Q: An arginine sits in a loop of the target, a DUF397 domain-containing protein from Kitasatospora, where a helical minibinder meets it. These are the two chains.

Target, possibly one domain of the protein: MPTQIPAPGTDRATWHKARASSGTGGCVEVADFGDLVAVRDSKDLQRPPHLYPRNAWRDFTSRLRALGAVPFTTGQIQVTITADGTIALHDLIHHMAPHHYTAFEWDCFLDGVRSLEPELACA

Starting binder: SLRRRKRRQLRELKRQLREDGIKIPRSILEFMDKVPKMTLREIKEAIKGMNSEDKYFGLRVYLAAERAVVEAEEEFGYEINEEVYEALLAAEQ

This is the structural model for those sequences.
Amino acid sequence: MPTQIPAPGTDRATWHKARASSGTGGCVEVADFGDLVAVRDSKDLQRPPHLYPRNAWRDFTSRLRALGAVPFTTGQIQVTITADGTIALHDLIHHMAPHHYTAFEWDCFLDGVRSLEPELACA
Amino acid sequence: SLRRRKRRQLRELKRQLREDGIKIPRSILEFMDKVPKMTLREIKEAIKGMNSEDKYFGLRVYLAAERAVVEAEEEFGYEINEEVYEALLAAEQ
């Protein structure tokens, strides 16, 4: 019989980042809450995460994988390139402050999406 | 205290939502008043019973409470697992 093991952090959010993001200062982080997916910037945890319907995030990551580039919009989720070259992620329904990622941080996330890392798409 | 940290995080959440023009439902404001005495597990269970609009806000409340736990762990230098969390809340009674 296996020893009784405490539930591993099930009362905590589990944040996933792309494998390529290991050891970086900041990155796109994603947490799956079932009906909602949370997305944050790990370098700015005071900025509230965005909460998207699961299907909206799935559609966004599918489009990102197909295009391999920004900018674009998929329903309530828009990704843009700012004048200084950073990547801005916008929630067009709740109008929360956008997340800003460096091009490097975004490229790591894109690599994870294109490599089909399952935790990022929350499919 | 963990309750005080949660209250601080909830005040910050309220400020952020109001600055963005997002109105907090009264049901969620009432829920926020209870959260300082709840475990993260109890908060997650309460969210399951909410309608879709309230679930959005409930999850934001959960994340604020979790951030208070993370801040406490960083200050204390050890992980606050479920058993430690319950003990801390009980000691604050």
């Amino acid at each position: 019989m296996p020893t009784q093991i405490p539930a591993p952090g099930t009362d905590r959010a589990t944040w996933h980042k792309a494998r390529a993001s290991s050891g970086t200062g900041g990155c796109v982080e994603v947490a799956d809450f079932g009906d909602l997916v949370a997305v944050r910037d790990s370098k700015d945890l005071q900025r509230p995460p965005h909460l998207y319907p699961r299907n909206a995030w799935r559609d966004f990551t599918s489009r990102l994988r197909a295009l391999g580039a920004v900018p674009f919009t998929t329903g309530q989720i828009q990704v843009t390139i700012t004048a200084d070259g950073t990547i801005a992620l916008h929630d067009l329904i709740h109008h929360m402050a956008p997340h800003h990622y460096t091009a490097f941080e975004w490229d790591c996330f894109l690599d994870g999406v294109r490599s089909l890392e399952p935790e990022l798409a929350c499919a | 205290s963990l309750r005080r940290r949660k209250r601080r995080q909830l005040r910050e959440l309220k400020r952020q939502l109001r600055e963005d023009g997002i109105k907090i439902p009264r049901s969620i404001l009432e829920f926020m008043d209870k959260v300082p005495k709840m475990t993260l597990r109890e908060i997650k269970e309460a969210i399951k019973g909410m309608n879709s609009e309230d679930k959005y806000f409930g999850l934001r409340v959960y994340l604020a409470a979790e951030r208070a736990v993370v801040e406490a762990e960083e200050e204390f230098g050890y992980e606050i697992n479920e058993e430690v969390y319950e003990a801390l809340l009980a000691a604050e009674q």

How do they fit together?

A: That arginine is the target's R12. The binder's helix 4 runs past it and over the target's F33, L36 and L51, while helix 1 lies by the target's Q46, P48 and M96. All structures and outcomes here are computer predictions, based on how a model scores the interface, and none is measured.

Q: What does the binder mutation E66D do?

A: It is predicted to improve binding. In helix 4, E66 packs against the target's R12 and A13 and hydrogen-bonds to the A13 backbone. D66 keeps all this and adds a salt bridge to R12, perhaps because the shorter side chain places its charge more suitably. The binder's L40 also comes to rest against R12. This candidate becomes the running best.

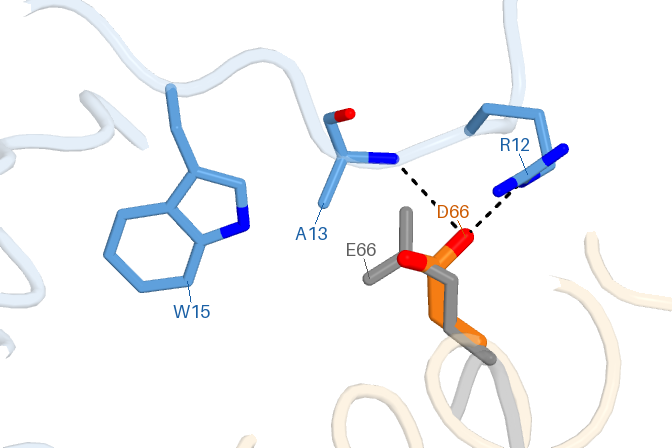
E66D beside the target's R12, A13 and W15, with the old side chain in gray, the new one in orange and target residues in blue. Dashes in these pictures mark polar contacts in a single prediction; the discussion ignores those that don't recur across predictions.

Q: And R41H, in helix 3?

A: The score is essentially unchanged. R41 rests against the target's D11, and histidine keeps that contact while adding a hydrogen bond. The binder's D66 stops packing on R12, so small gains and losses may cancel. R41 stays.

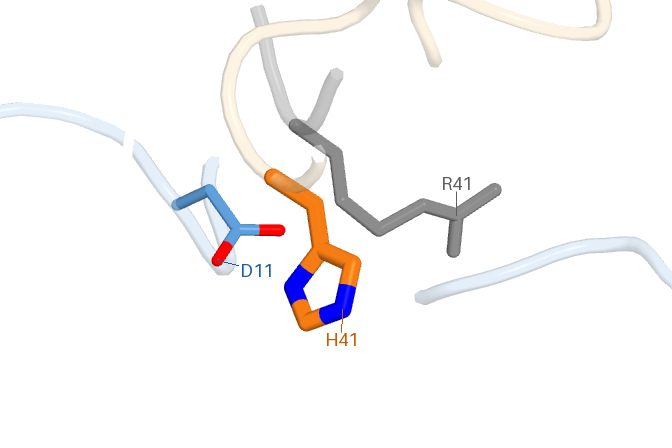
R41H next to the target's D11.

Q: What about L40I+Y62W?

A: The pair is predicted to impair binding and is dropped. L40 in helix 3 packs against the target's D11 and R12, which isoleucine only grazes. Y62 in helix 4 hydrogen-bonds to the backbone of the target's D11 and A13. Tryptophan lies against that loop and F33 but, lacking the hydroxyl, loses those bonds. Either mutation could be responsible.

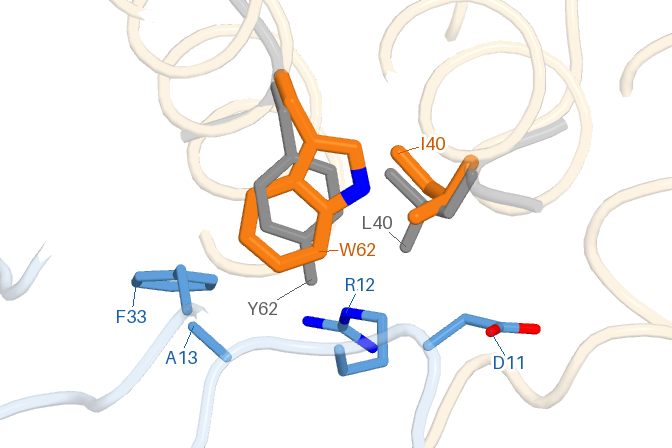
Y62W and L40I with the target's D11, R12, A13 and F33.

Q: How does R60F+D66W fare?

A: It is far inferior by the score. In the running best, R60 in helix 4 hydrogen-bonds to the backbone of the target's P49 and touches L51 and M96, while D66 pairs with R12. With both polar side chains replaced by bulky aromatics, the model cannot place the binder reliably. Crowding and lost polar contacts are plausible causes, but the blame cannot be divided.

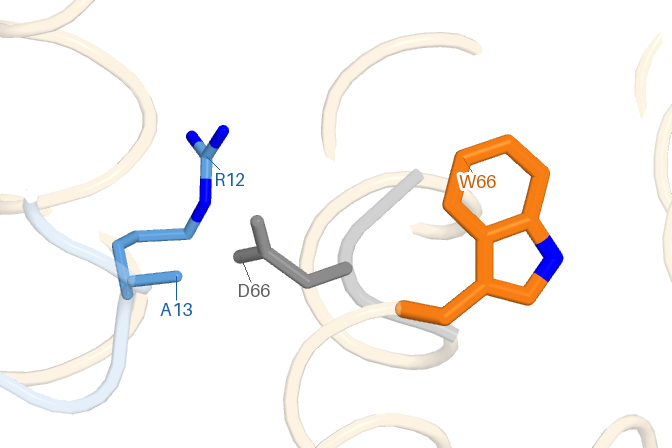
D66W laid onto the earlier design's pose, near the target's R12 and A13.

Q: What happens with Y56A+I80W?

A: Predicted binding holds about level, and neither is kept. In helix 4, alanine retains the tyrosine's contact with the target's L51 but not with H94. In the binder's loop, W80 loses the backbone hydrogen bond that I80 makes to the target's R12, and D66 loses its salt bridge there too. Helix 1 packs more against the target's Q46 and P48, which may compensate.

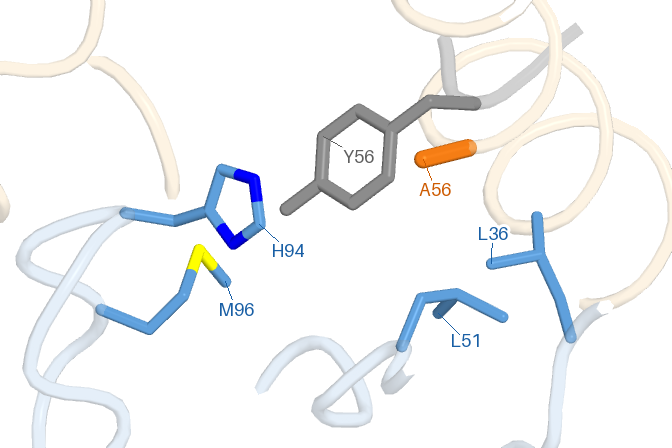
Y56A among the target's L36, L51, H94 and M96.

Q: And L17A+D20E, both in helix 1?

A: They are neutral by the score. Alanine gives up the leucine's contact with the target's M96, while the longer glutamate settles against H95 and M96, which D20 only brushes. The binder's R60 also loses its bond to the target's P49. Coverage of this loop seems to shift without net benefit, and the running best stands.

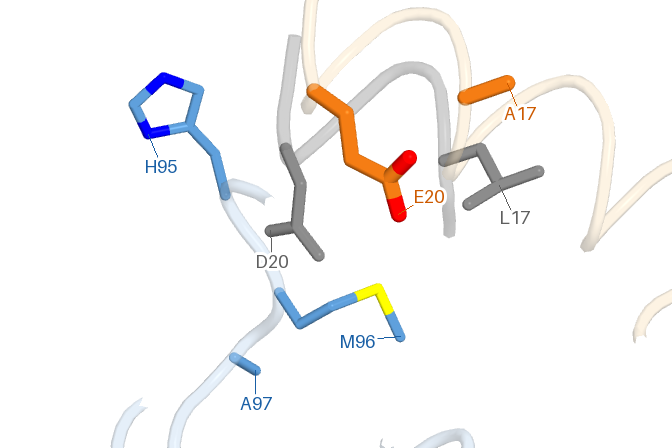
D20E and L17A by the target's H95, M96 and A97.

Q: What does K55H do?

A: It makes no appreciable difference to the score. K55 in helix 4 forms a salt bridge with the target's D35, and histidine substitutes a hydrogen bond. A full positive charge appears unnecessary here, though K55 remains.

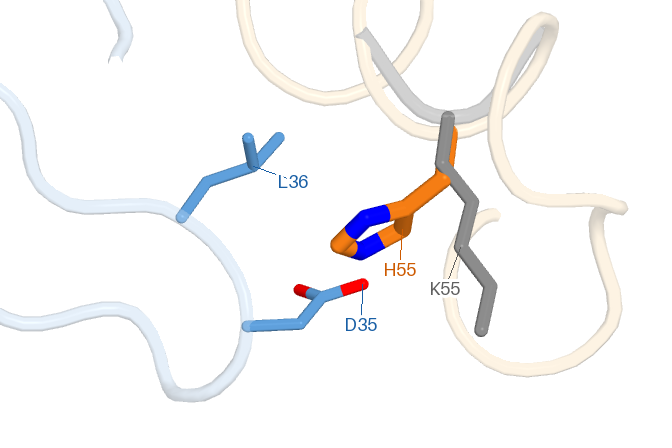
K55H near the target's D35 and L36.

Q: What about Q16L, in helix 1?

A: Predicted binding is much the same, so Q16 is retained. Glutamine hydrogen-bonds to the backbone of the target's Q46 and packs on P48. Leucine keeps only the proline contact, suggesting that the bond is worth little or that a greasier side chain makes up for it.

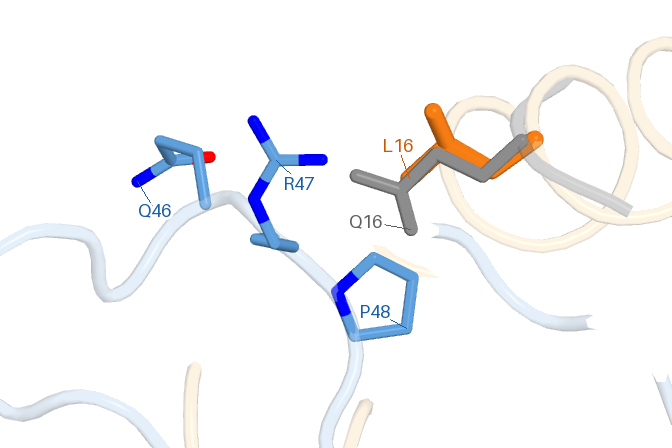
Q16L facing the target's Q46, R47 and P48.

Q: And Y62L?

A: This is predicted to destabilize the complex severely. The tyrosine packs against the target's A13 and F33 and bonds to the backbone of D11 and A13. Leucine makes neither bond and hardly reaches F33, and the binder's D66 loses its hold on A13 as well. As a lone mutation, it shows that the prediction depends on Y62, probably for both its ring and its hydroxyl.

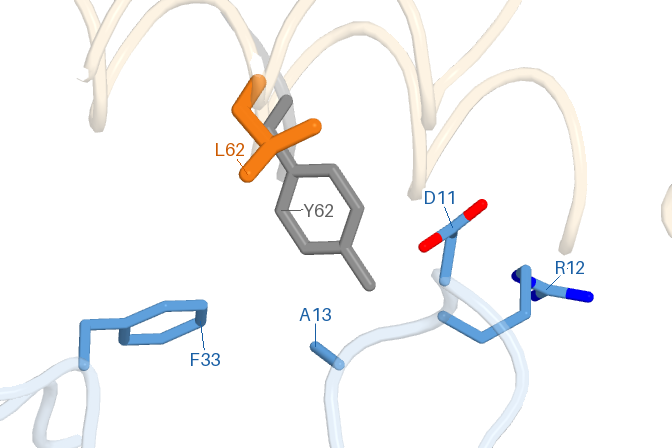
Y62L with the target's D11, R12, A13 and F33.

Q: How does L40V+I80V compare?

A: It is inferior by the score and is set aside. V40 still touches the target's D11 but no longer R12, whereas V80 preserves the backbone bond to R12. The binder's D66 again lets go of A13. Both isoleucine and valine at position 40 thus accompany a decline, hinting that leucine fits better than side chains branched close to the backbone, though neither appears alone.

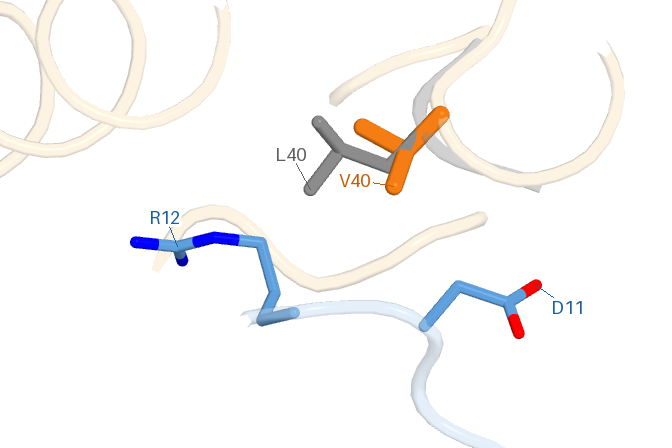
L40V beside the target's D11 and R12.

Q: What comes of Q16F?

A: The mutation is predicted to stabilize the complex, and it joins E66D in the running best. Phenylalanine gives up the hydrogen bond to the target's Q46 but spreads across Q46, R47 and P48, and the binder's L13 now meets P48 too. Since leucine brings no gain here, the broad, flat ring probably matters more than greasiness alone. The gain comes even though the binder's K55 loses its salt bridge to the target's D35.

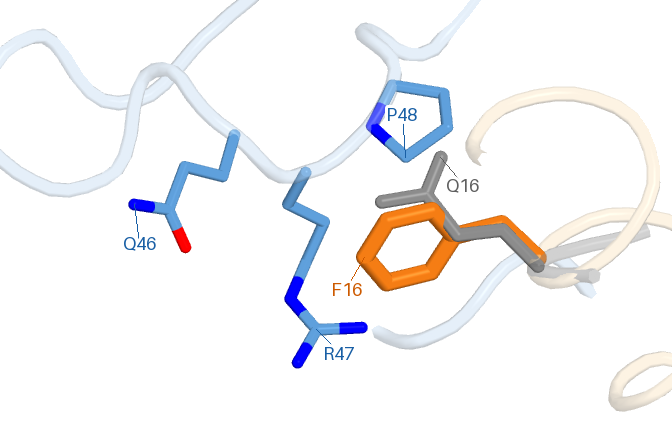
Q16F against the target's Q46, R47 and P48.

Q: And R60H+Y85E?

A: This candidate is superior by the score, and both mutations are carried forward. Histidine trades the arginine's backbone bond to the target's P49, and its contact with M96, for packing on P49, while staying against L51. A compact ring may suit that nonpolar patch. Position 85 in helix 5 has no lasting target contact before or after, but an indirect effect is possible, so H60 cannot take sole credit.

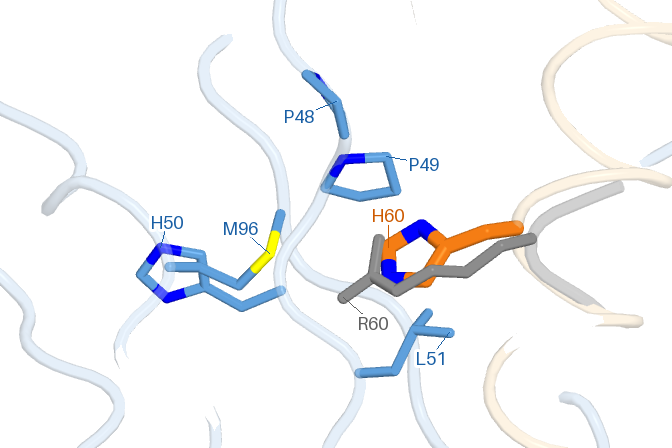
R60H among the target's P48, P49, H50, L51 and M96.

Q: What does R41I do?

A: The score hardly moves, and R41 stays. Isoleucine rests on the target's D11 much as arginine and histidine do, so charge seems unimportant here. The binder's Y62 and D66 both lose their hydrogen bonds to the target's A13, while I80 bonds to R12. Those A13 bonds alone therefore seem not to decide the outcome.

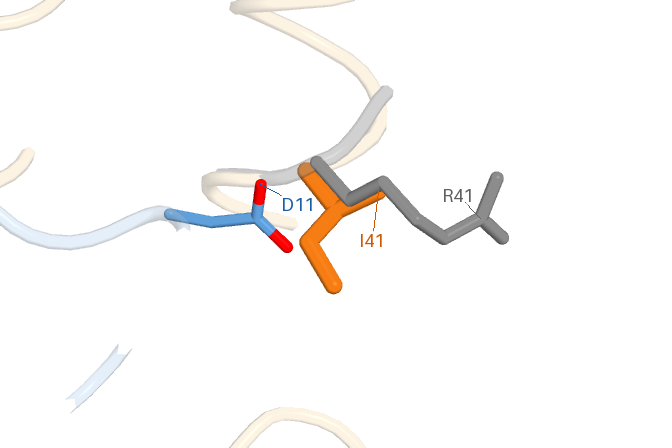
R41I next to the target's D11.

Q: What about L13I+H60R?

A: The combination is predicted to impair binding and is not kept. In helix 1, isoleucine touches the target's P48 as leucine does. R60 regains its bond to the target's P49 and its contact with M96 but gives up packing on P49, and the binder's D20 leaves the target's A97. With E85 still present, this supports a preference for histidine at 60, although L13I may contribute.

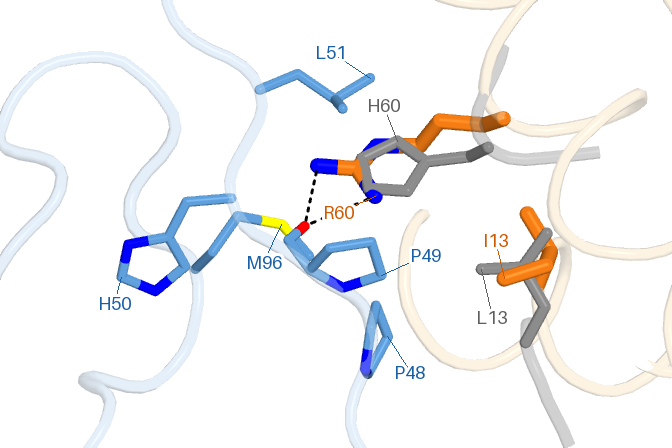
H60R and L13I with the target's P48, P49, H50, L51 and M96.

Q: And D66E, which restores the original residue?

A: It is about equal by the score, so D66 remains. Glutamate loses the salt bridge to the target's R12 but packs against it and keeps the bond to A13. Aspartate's earlier advantage does not show in this background, and the contacts do not explain why.

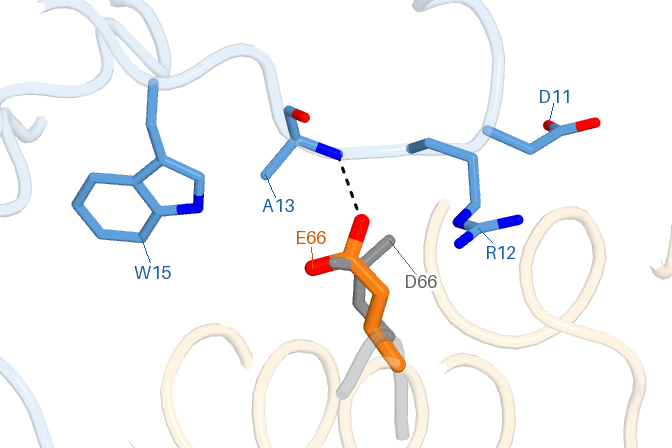
D66E near the target's D11, R12, A13 and W15.

Q: What happens with L13V?

A: Predicted binding is little changed, and L13 is kept. Valine still reaches the target's P48, although the binder's Q9 loses a hydrogen bond to the target's Q46 and H60 slips off P49. Position 13 appears to tolerate a smaller hydrophobic side chain.

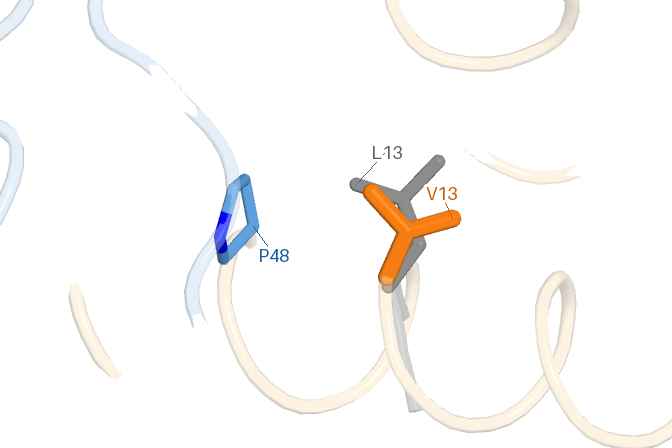
L13V beside the target's P48.

Q: How does E73D fare?

A: It neither stabilizes nor destabilizes the predicted complex noticeably. Both acids form a salt bridge from helix 4 to the target's R12, whose long, flexible side chain can presumably adjust to either. E73 stays.

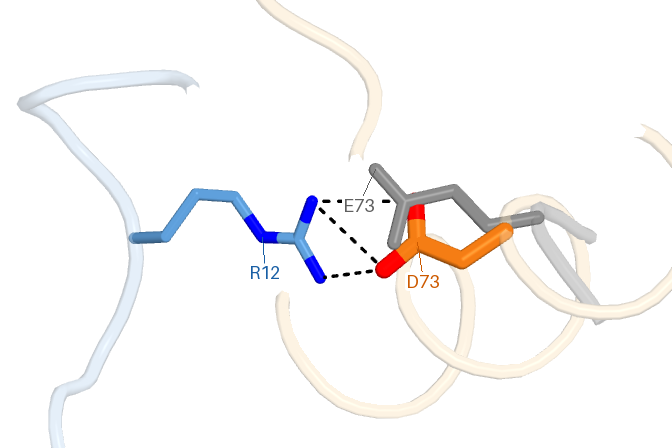
E73D with the target's R12.

Q: And K55I?

A: The score stays about where it is, and the mutation is not adopted. In the running best, K55 no longer pairs with the target's D35 and only skims L36. Isoleucine does the same, as might be expected at the rim of an interface.

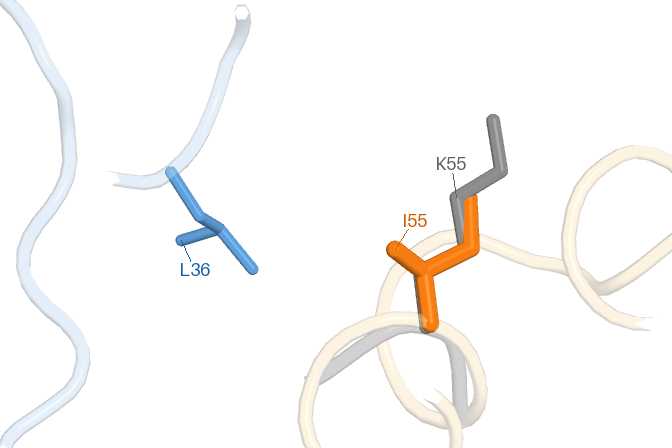
K55I near the target's L36.

Q: Which design is best overall?

A: The one carrying Q16F+R60H+E66D+Y85E. It is far superior to the start by the score, and its interface is modelled with confidence.

Its sequence is: SLRRRKRRQLRELKRFLREDGIKIPRSILEFMDKVPKMTLREIKEAIKGMNSEDKYFGLHVYLAADRAVVEAEEEFGYEINEEVEEALLAAEQ

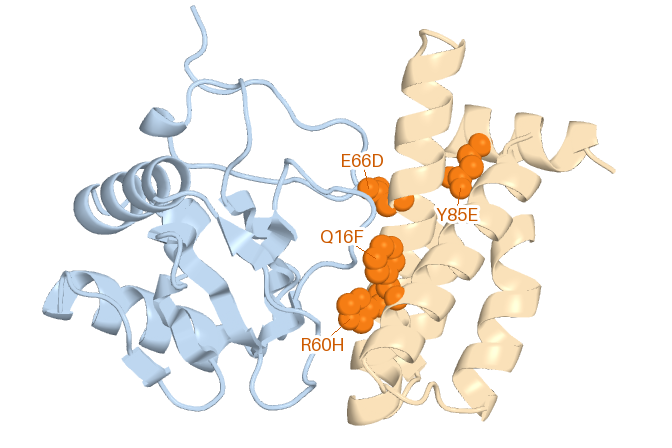
The whole final complex, with the target in pale blue, the binder in pale orange and the side chains that differ from the start as orange spheres.

Q: What does this target want from a binder?

A: At the target's D11 to A13 loop, the predictions favor tyrosine at binder position 62, bonding to the backbone and resting on F33. They also favor acids at 66 and 73 facing the target's R12, with aspartate ahead at 66 in one background only, and probably leucine at 40.

Along the target's Q46 to L51 stretch, they favor rings: phenylalanine at binder position 16 and, less certainly, histidine at 60. The binder's L59 and L63 supply hydrophobic packing around the target's F33, though no candidate varies them. Binder positions 41 and 55 accept quite different side chains.

The predictions weigh most heavily against replacing Y62 with leucine and against putting bulky aromatics at 60 and 66 together. With less certainty, they also disfavor isoleucine or valine at 40 and tryptophan at 62.